# Nanobody variants against a helical surface of a PII-like signaling protein

A surface that mixes small hydrophobic side chains with charged ones poses a chemical problem: a binder must cover the nonpolar groups without stripping water from polar groups that it cannot pair. The site studied here, on a PII-like signaling protein from Paraburkholderia, was of this kind. Its helices carried valine, isoleucine and alanine beside glutamate and arginine, and the bordering loops added histidine and glutamine.

Target sequence: MMKGYQLTFYTEQNKRHGHQTVVECLLSIAKVVGIHGATVVAAAEGVGHAGARHAARFFELADQPFQVIFAVTEGEAEALLEAVRAGNVPVFYTRCPIEFGLLGEHADTKHPVRR

Starting nanobody (VHH) sequence: QWQLVESGGGLVQAGGSLRLSCTASGFTFSSYAMGWYRQTAGNEREWVAWIFTSGKSYYADSVKGRFTISRDNAKNTVYLQMNSLKPEDTAVYYCAAANFDTPSGFPIQYWGQGTPVTVSS

All structures were modeled, and every outcome was a prediction from the computed interface rather than a measurement. Each variant was made from, and compared with, the best design up to that point, called the working design. Residues were numbered sequentially along each chain, not by an antibody scheme.

## CDR2 and CDR3 across the helical face

The S54T variant scored level with the starting design. Serine at this CDR2 position only grazed target Glu82, as did threonine, which kept the hydroxyl and added a methyl group. The mutation was not retained.

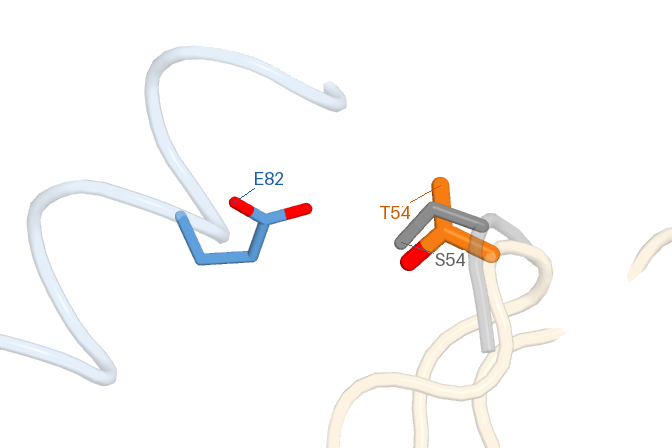
S54T beside target Glu82, with the old side chain in gray, the new one in orange and target residues in blue. These views use one predicted model apiece and draw its polar contacts as dashes; only those that persist from model to model count as bonds in the text.

F52H scored below the working design and was set aside. Binder Phe52 had rested against target Glu82, Ala83 and Ala86, whereas histidine engaged only Glu82, with a hydrogen bond. Binder Asp61 also lost its hydrogen bond to target Thr73. The smaller, polar ring probably made a poorer cover for the alanine methyl groups.

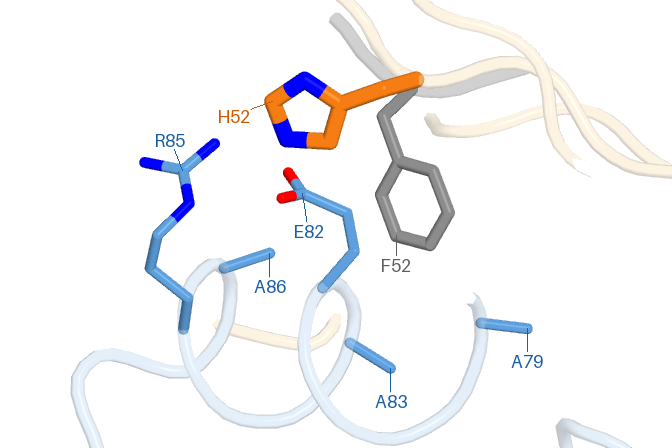
F52H with target Ala79, Glu82, Ala83, Arg85 and Ala86.

In CDR3, S104Q made no appreciable difference and was not kept. Serine had brushed target Gln20, and the longer glutamine also reached His19, but just as lightly. Binder Pro107 lost its contacts with target Ser28 and Ile29 at no evident net cost.

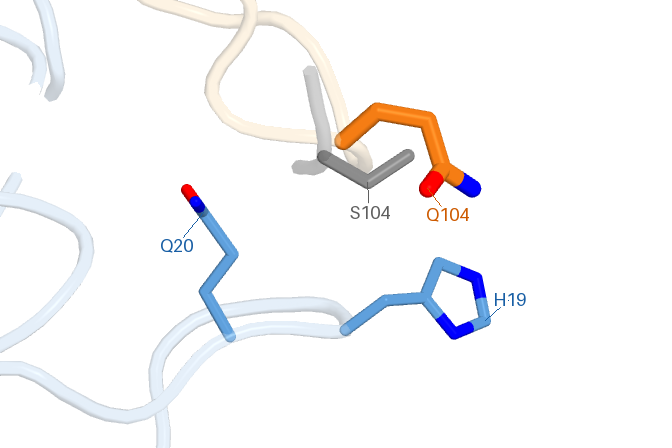
S104Q near target His19 and Gln20.

W50I/F100H scored on a par with the working design, which stayed unchanged. Binder Trp50 had lain against target Val32, while isoleucine only skimmed Val32 and Val33. Binder Phe100 had spanned target Ile29, Val32, Ala83 and Ala86, of which histidine kept only Ala86. Binder Pro107 also lost its packing, but its neighbor Phe106 gained contact with target Ile29 and Ala83, perhaps standing in for the missing phenyl ring.

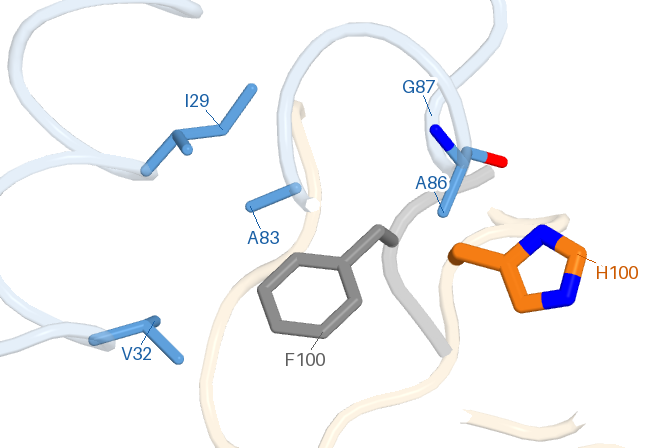
F100H among target Ile29, Val32, Ala83, Ala86 and Gly87.

The F52Y/K56S variant scored far below the working design and was discarded. Binder Phe52 had covered target Glu82, Ala83 and Ala86, and binder Lys56 had sat near the like charge of target Arg85. The variant could not be placed reliably, so its contacts were unknown. A tyrosine hydroxyl may have fitted poorly by the alanines, but neither mutation was tested alone.

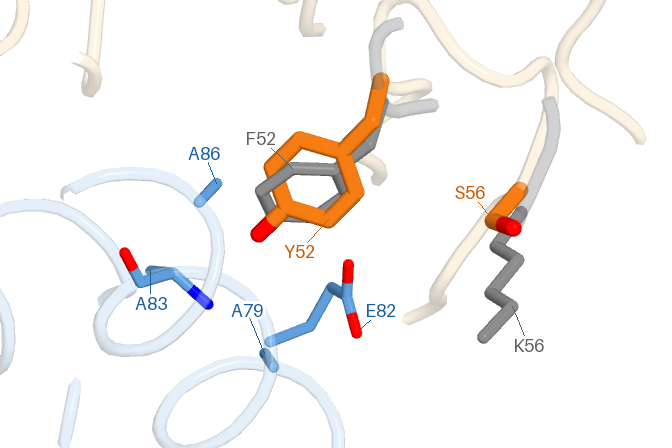
F52Y/K56S with target Ala79, Glu82, Ala83 and Ala86.

P107S scored above the working design and replaced it. The proline had pressed against target Ser28, Ile29 and Val32, whereas serine made only glancing contact with Val32. Binder Phe106 now settled against target Cys25, Ser28 and Ile29, although binder Asp61 lost its hydrogen bond to target Thr73. A more flexible CDR3 may have let the phenyl ring occupy the surface that proline vacated.

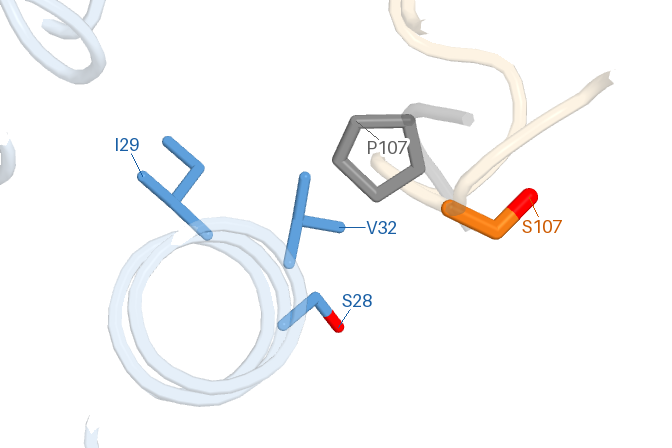
P107S beside target Ser28, Ile29 and Val32.

## The acidic patch and the polar rim

With Y58E, the variant scored below the working design and was dropped. Binder Tyr58 had stretched across target Glu78, Ala79 and Glu82. Glutamate still met Glu78 and Ala79, but brought a negative charge close to Glu78. Elsewhere, binder Lys56 gained contact with target Glu82, and binder Lys64 formed a salt bridge with target Glu78. Repulsion and the loss of the ring apparently outweighed these additions.

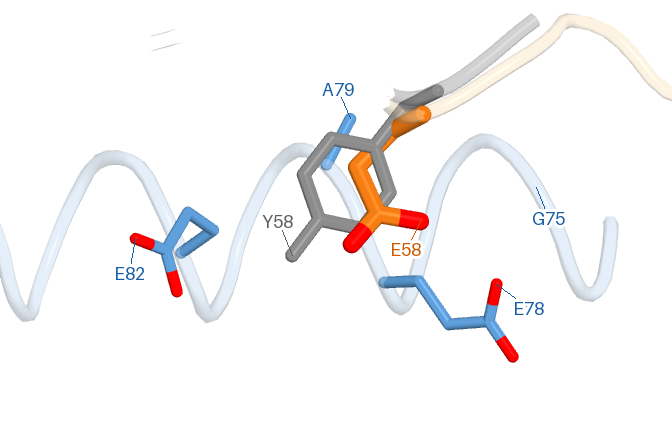
Y58E with target Gly75, Glu78, Ala79 and Glu82.

Y58W scored far below the working design, so tyrosine stayed. No dependable binding arrangement emerged to compare with the fit of tyrosine along target Glu78, Ala79 and Glu82. Aromatic character alone seemed insufficient, possibly because the indole was too bulky or lacked the phenolic hydroxyl.

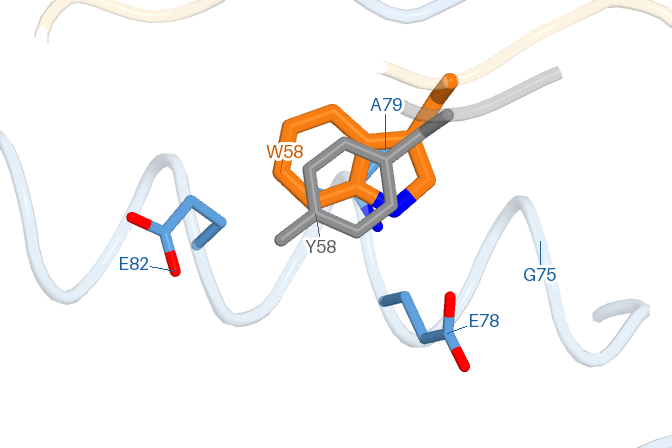
Y58W with target Gly75, Glu78, Ala79 and Glu82.

The CDR3 mutation G105Y scored about even with the working design and was not adopted. Glycine had lain at the fringe of target Gln20, and even the large tyrosine ring only brushed His19 and Gln20, suggesting open space here. Binder Ser54 lost the hydrogen bond that it made to target Glu82 in the working design.

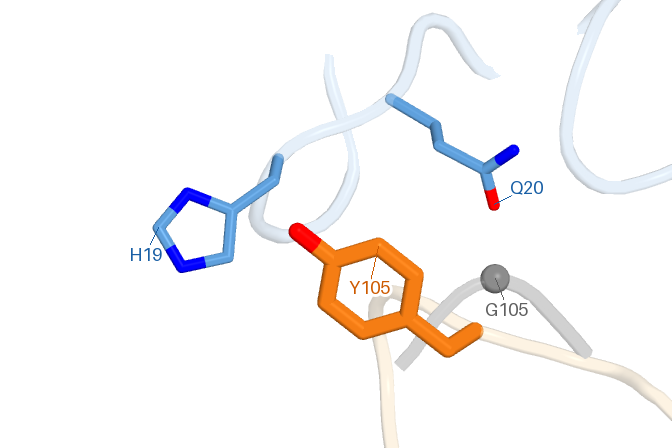
G105Y near target His19 and Gln20.

For S54P, the score fell far below that of the working design, and serine was kept. Proline could not supply the hydroxyl of a serine that had hydrogen-bonded to target Glu82, and the modeled complex was too uncertain to interpret. Because G105Y had lost that bond without penalty, the likelier cause was proline's restriction of the CDR2 backbone.

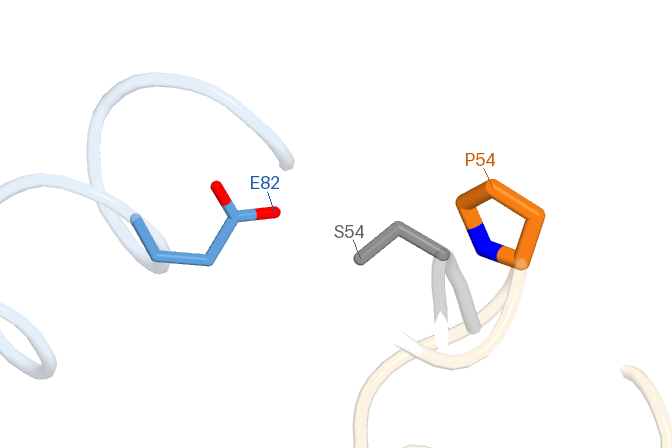
S54P beside target Glu82.

## CDR3 between target Gln20 and Val32

F106E/I108L scored above the working design, and both mutations were carried forward. Binder Phe106 had nestled among target Cys25, Ser28, Ile29, Gly87 and Val89. Glutamate instead lay along target Gln20 and made a backbone hydrogen bond to it. Binder Leu108, like the isoleucine before it, hardly reached target Val32.

In the binder framework, Tyr37 gained hydrogen bonds to the backbone of target Val33 and Gly34 and drew up against Gly34. Giving up the phenyl contacts may thus have let the nanobody seat more closely elsewhere, although the gain could not be assigned to either mutation alone.

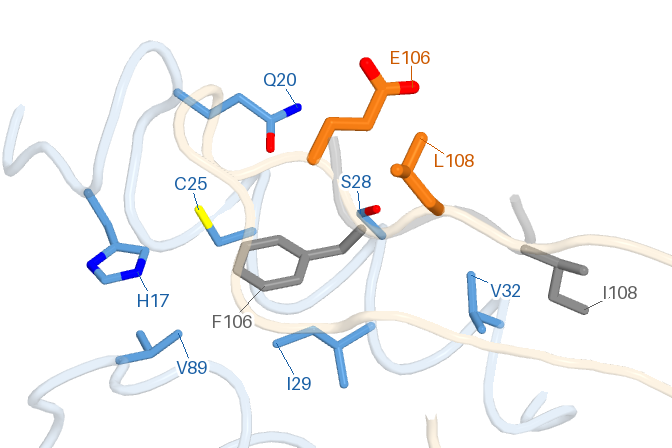
F106E/I108L with target His17, Gln20, Cys25, Ser28, Ile29, Val32 and Val89.

S107L scored level with the new working design and was not retained. Serine had contacted target Val32 and made a backbone hydrogen bond to Ser28, which leucine exchanged for packing across Ser28, Ile29 and Val32. Binder Ser104 gained contact with target His19, but binder Asp101 left target Gly87, and binder Gln109 lost its hydrogen bond to the target Val32 backbone. These changes appeared to cancel.

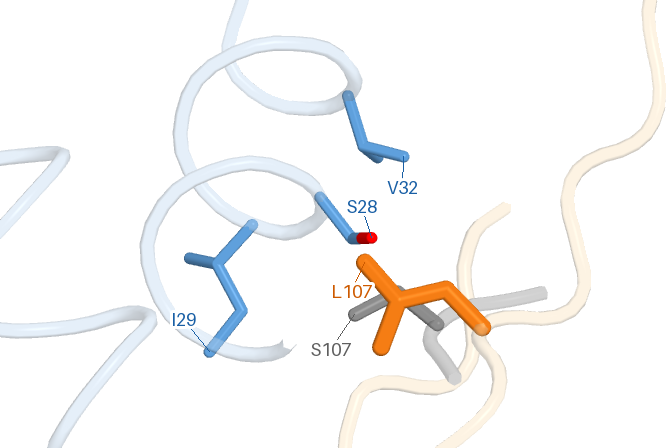
S107L beside target Ser28, Ile29 and Val32.

E106N left the score essentially unchanged, and glutamate remained. Asparagine preserved both the packing and the backbone hydrogen bond with target Gln20, and added a side-chain hydrogen bond to it. Neither that bond nor the negative charge seemed to matter much, as is common where water competes for polar groups.

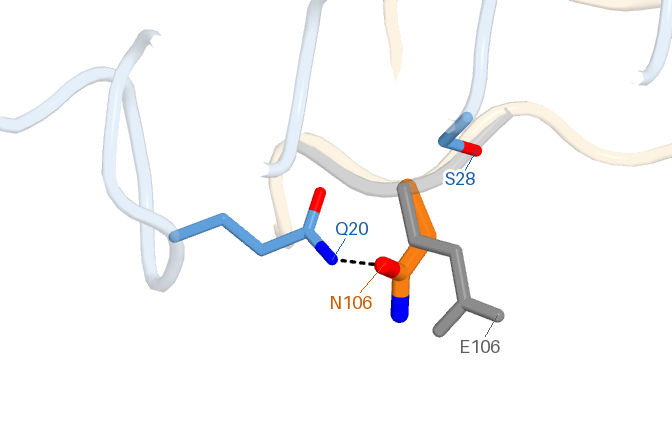
E106N with target Gln20 and Ser28.

The S107P variant scored above the working design and took its place. Proline gave up serine's backbone hydrogen bond to target Ser28 and fitted against Ser28, Ile29 and Val32. Binder Asp61 regained contact with target Thr73, while binder Asp101 lost contact with target Gly87.

Leucine had covered the same residues without benefit, which pointed to proline's shape or rigidity. Removing this proline had helped when the binder carried Phe106 and Ile108, so its value depended on its neighbors. Plausibly, it no longer competed with Phe106 for the same surface.

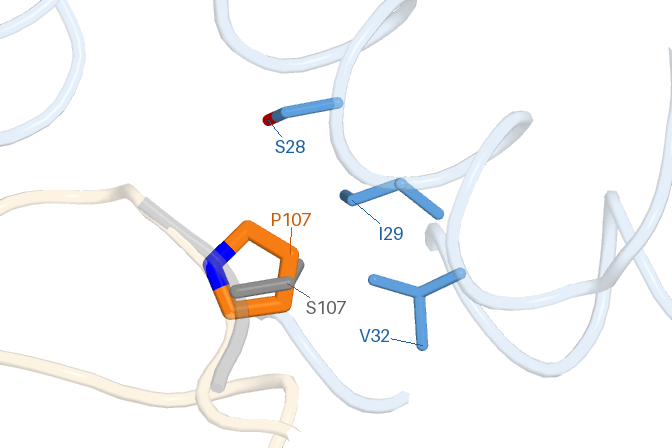
S107P beside target Ser28, Ile29 and Val32.

## CDR2, CDR3 and the adjoining framework

Tested in this background, S54T matched the working design and was not kept. Serine and threonine each hydrogen-bonded to target Glu82, and the extra methyl group made no evident contribution.

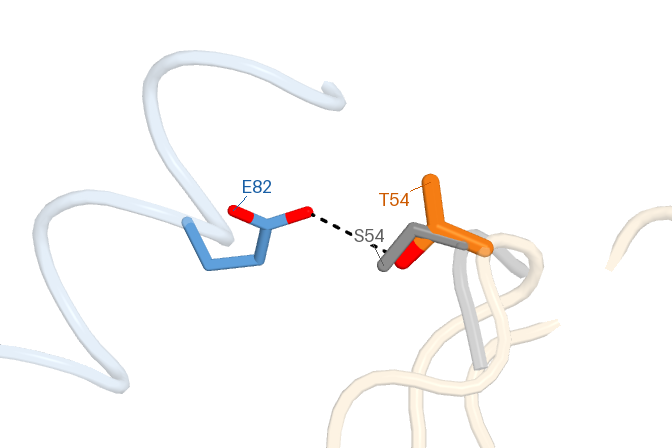
S54T with target Glu82.

W50P/P103V scored far below the working design and was rejected. Binder Trp50 had covered target Val32 and Val33 and hydrogen-bonded to the Val33 backbone, whereas proline merely grazed Ala79. Binder Pro103 had skirted target Gly18 and His19, while valine met His17 and formed a backbone-to-backbone hydrogen bond with His19. Binder Thr102 gained contact with target Cys25 and Ile29, but binder Tyr37 parted from target Gly34, as did binder Asp61 from target Thr73.

Isoleucine at position 50 had been tolerated in an earlier pair, so proline may have done additional harm by distorting the strand. The two mutations were not separated, however.

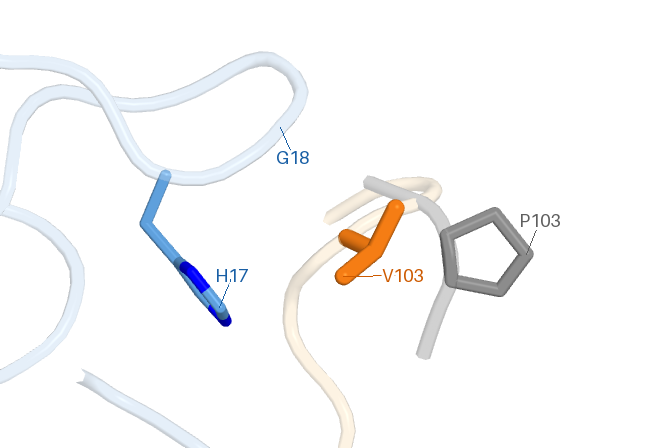
P103V near target His17 and Gly18.

E106L scored neither clearly above nor below the working design, which was retained. Glutamate's backbone hydrogen bond to target Gln20 gave way to packing of leucine against the same residue. Acidic, amide and aliphatic side chains had thus served similarly here.

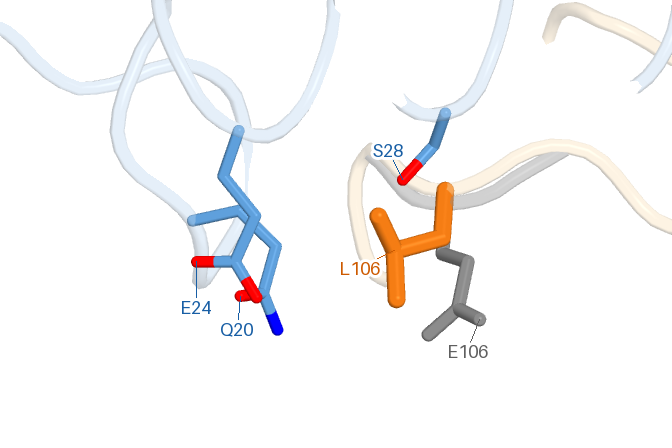
E106L with target Gln20, Glu24 and Ser28.

The T53R/Q109L variant scored about the same as the working design and was not carried forward. Neither threonine nor arginine at binder position 53 held a lasting contact with the target. Leucine at position 109 stayed against target Val32 but could not reproduce glutamine's hydrogen bond to its backbone, which appeared dispensable in this pair.

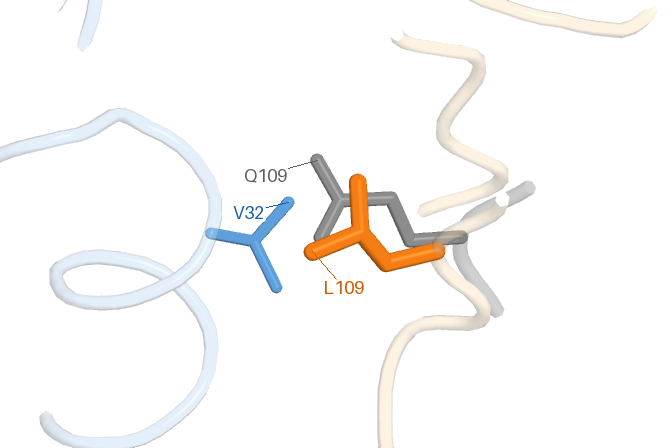
Q109L beside target Val32.

A98T scored below the working design, and alanine was kept. Binder Ala98 had scarcely reached target Val32, while threonine made full contact with it, and binder Asp101 gained packing against target Asn88. However, binder Tyr37 lost its hydrogen bonds to the backbone of target Val33 and Gly34, along with its packing against Gly34. The branched side chain may have acted as a wedge that held the framework away.

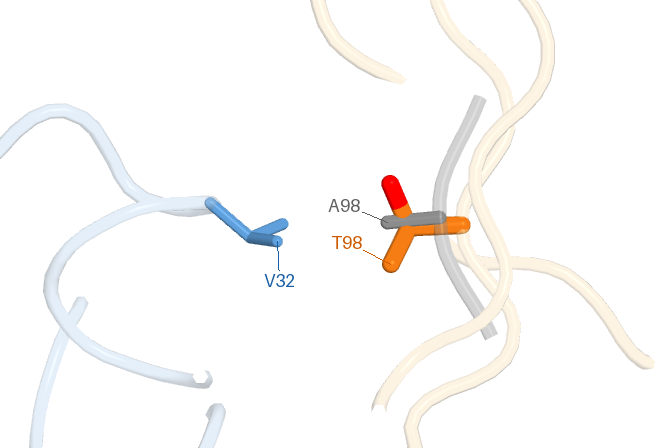
A98T beside target Val32.

## The complete interface

The best design was the one produced by S107P. It scored far above the start, and its interface was predicted with confidence. Because position 107 had returned to proline, it differed from the start only by F106E/I108L.

Final nanobody sequence: QWQLVESGGGLVQAGGSLRLSCTASGFTFSSYAMGWYRQTAGNEREWVAWIFTSGKSYYADSVKGRFTISRDNAKNTVYLQMNSLKPEDTAVYYCAAANFDTPSGEPLQYWGQGTPVTVSS

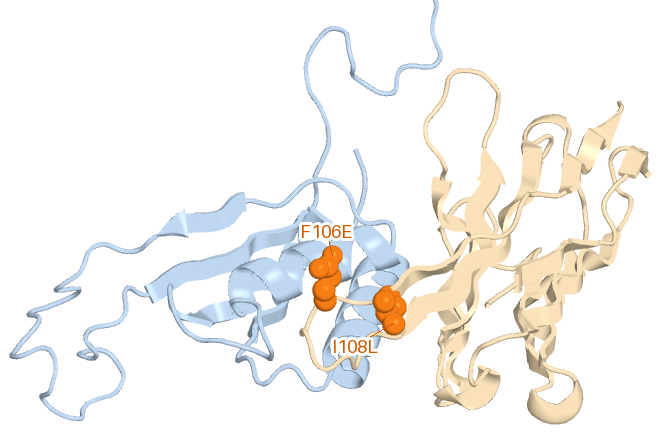
The final complex, with the target in pale blue, the binder in pale orange and the side chains that differ from the start as orange spheres.

The predictions favored a binder that covered the hydrophobic patch around target Val32 while reaching the adjacent backbone. Binder Trp50, Phe100 and Pro107 supplied the cover, although Trp50 and Phe100 could be exchanged together for isoleucine and histidine. Binder Tyr37 hydrogen-bonded to the target backbone from Val32 to Gly34, an arrangement that seemed to benefit from a small residue at binder position 98. Along the target helix bearing Glu78 and Glu82, binder Trp47, Phe52 and Tyr58 provided aromatic surfaces. Phenylalanine was preferred at position 52 and tyrosine at 58, with either serine or threonine at 54.

In CDR3, the predictions favored proline at 107 alongside Leu108 and a residue such as glutamate, asparagine or leucine at 106, while positions 104 and 105 accepted larger side chains without gain. They argued against histidine at 52, glutamate or tryptophan at 58, proline at 54 and threonine at 98, as well as the pairs F52Y/K56S and W50P/P103V. Extra local contact was not enough to improve predicted binding, particularly when it came with the loss of Tyr37's bonds to the target backbone.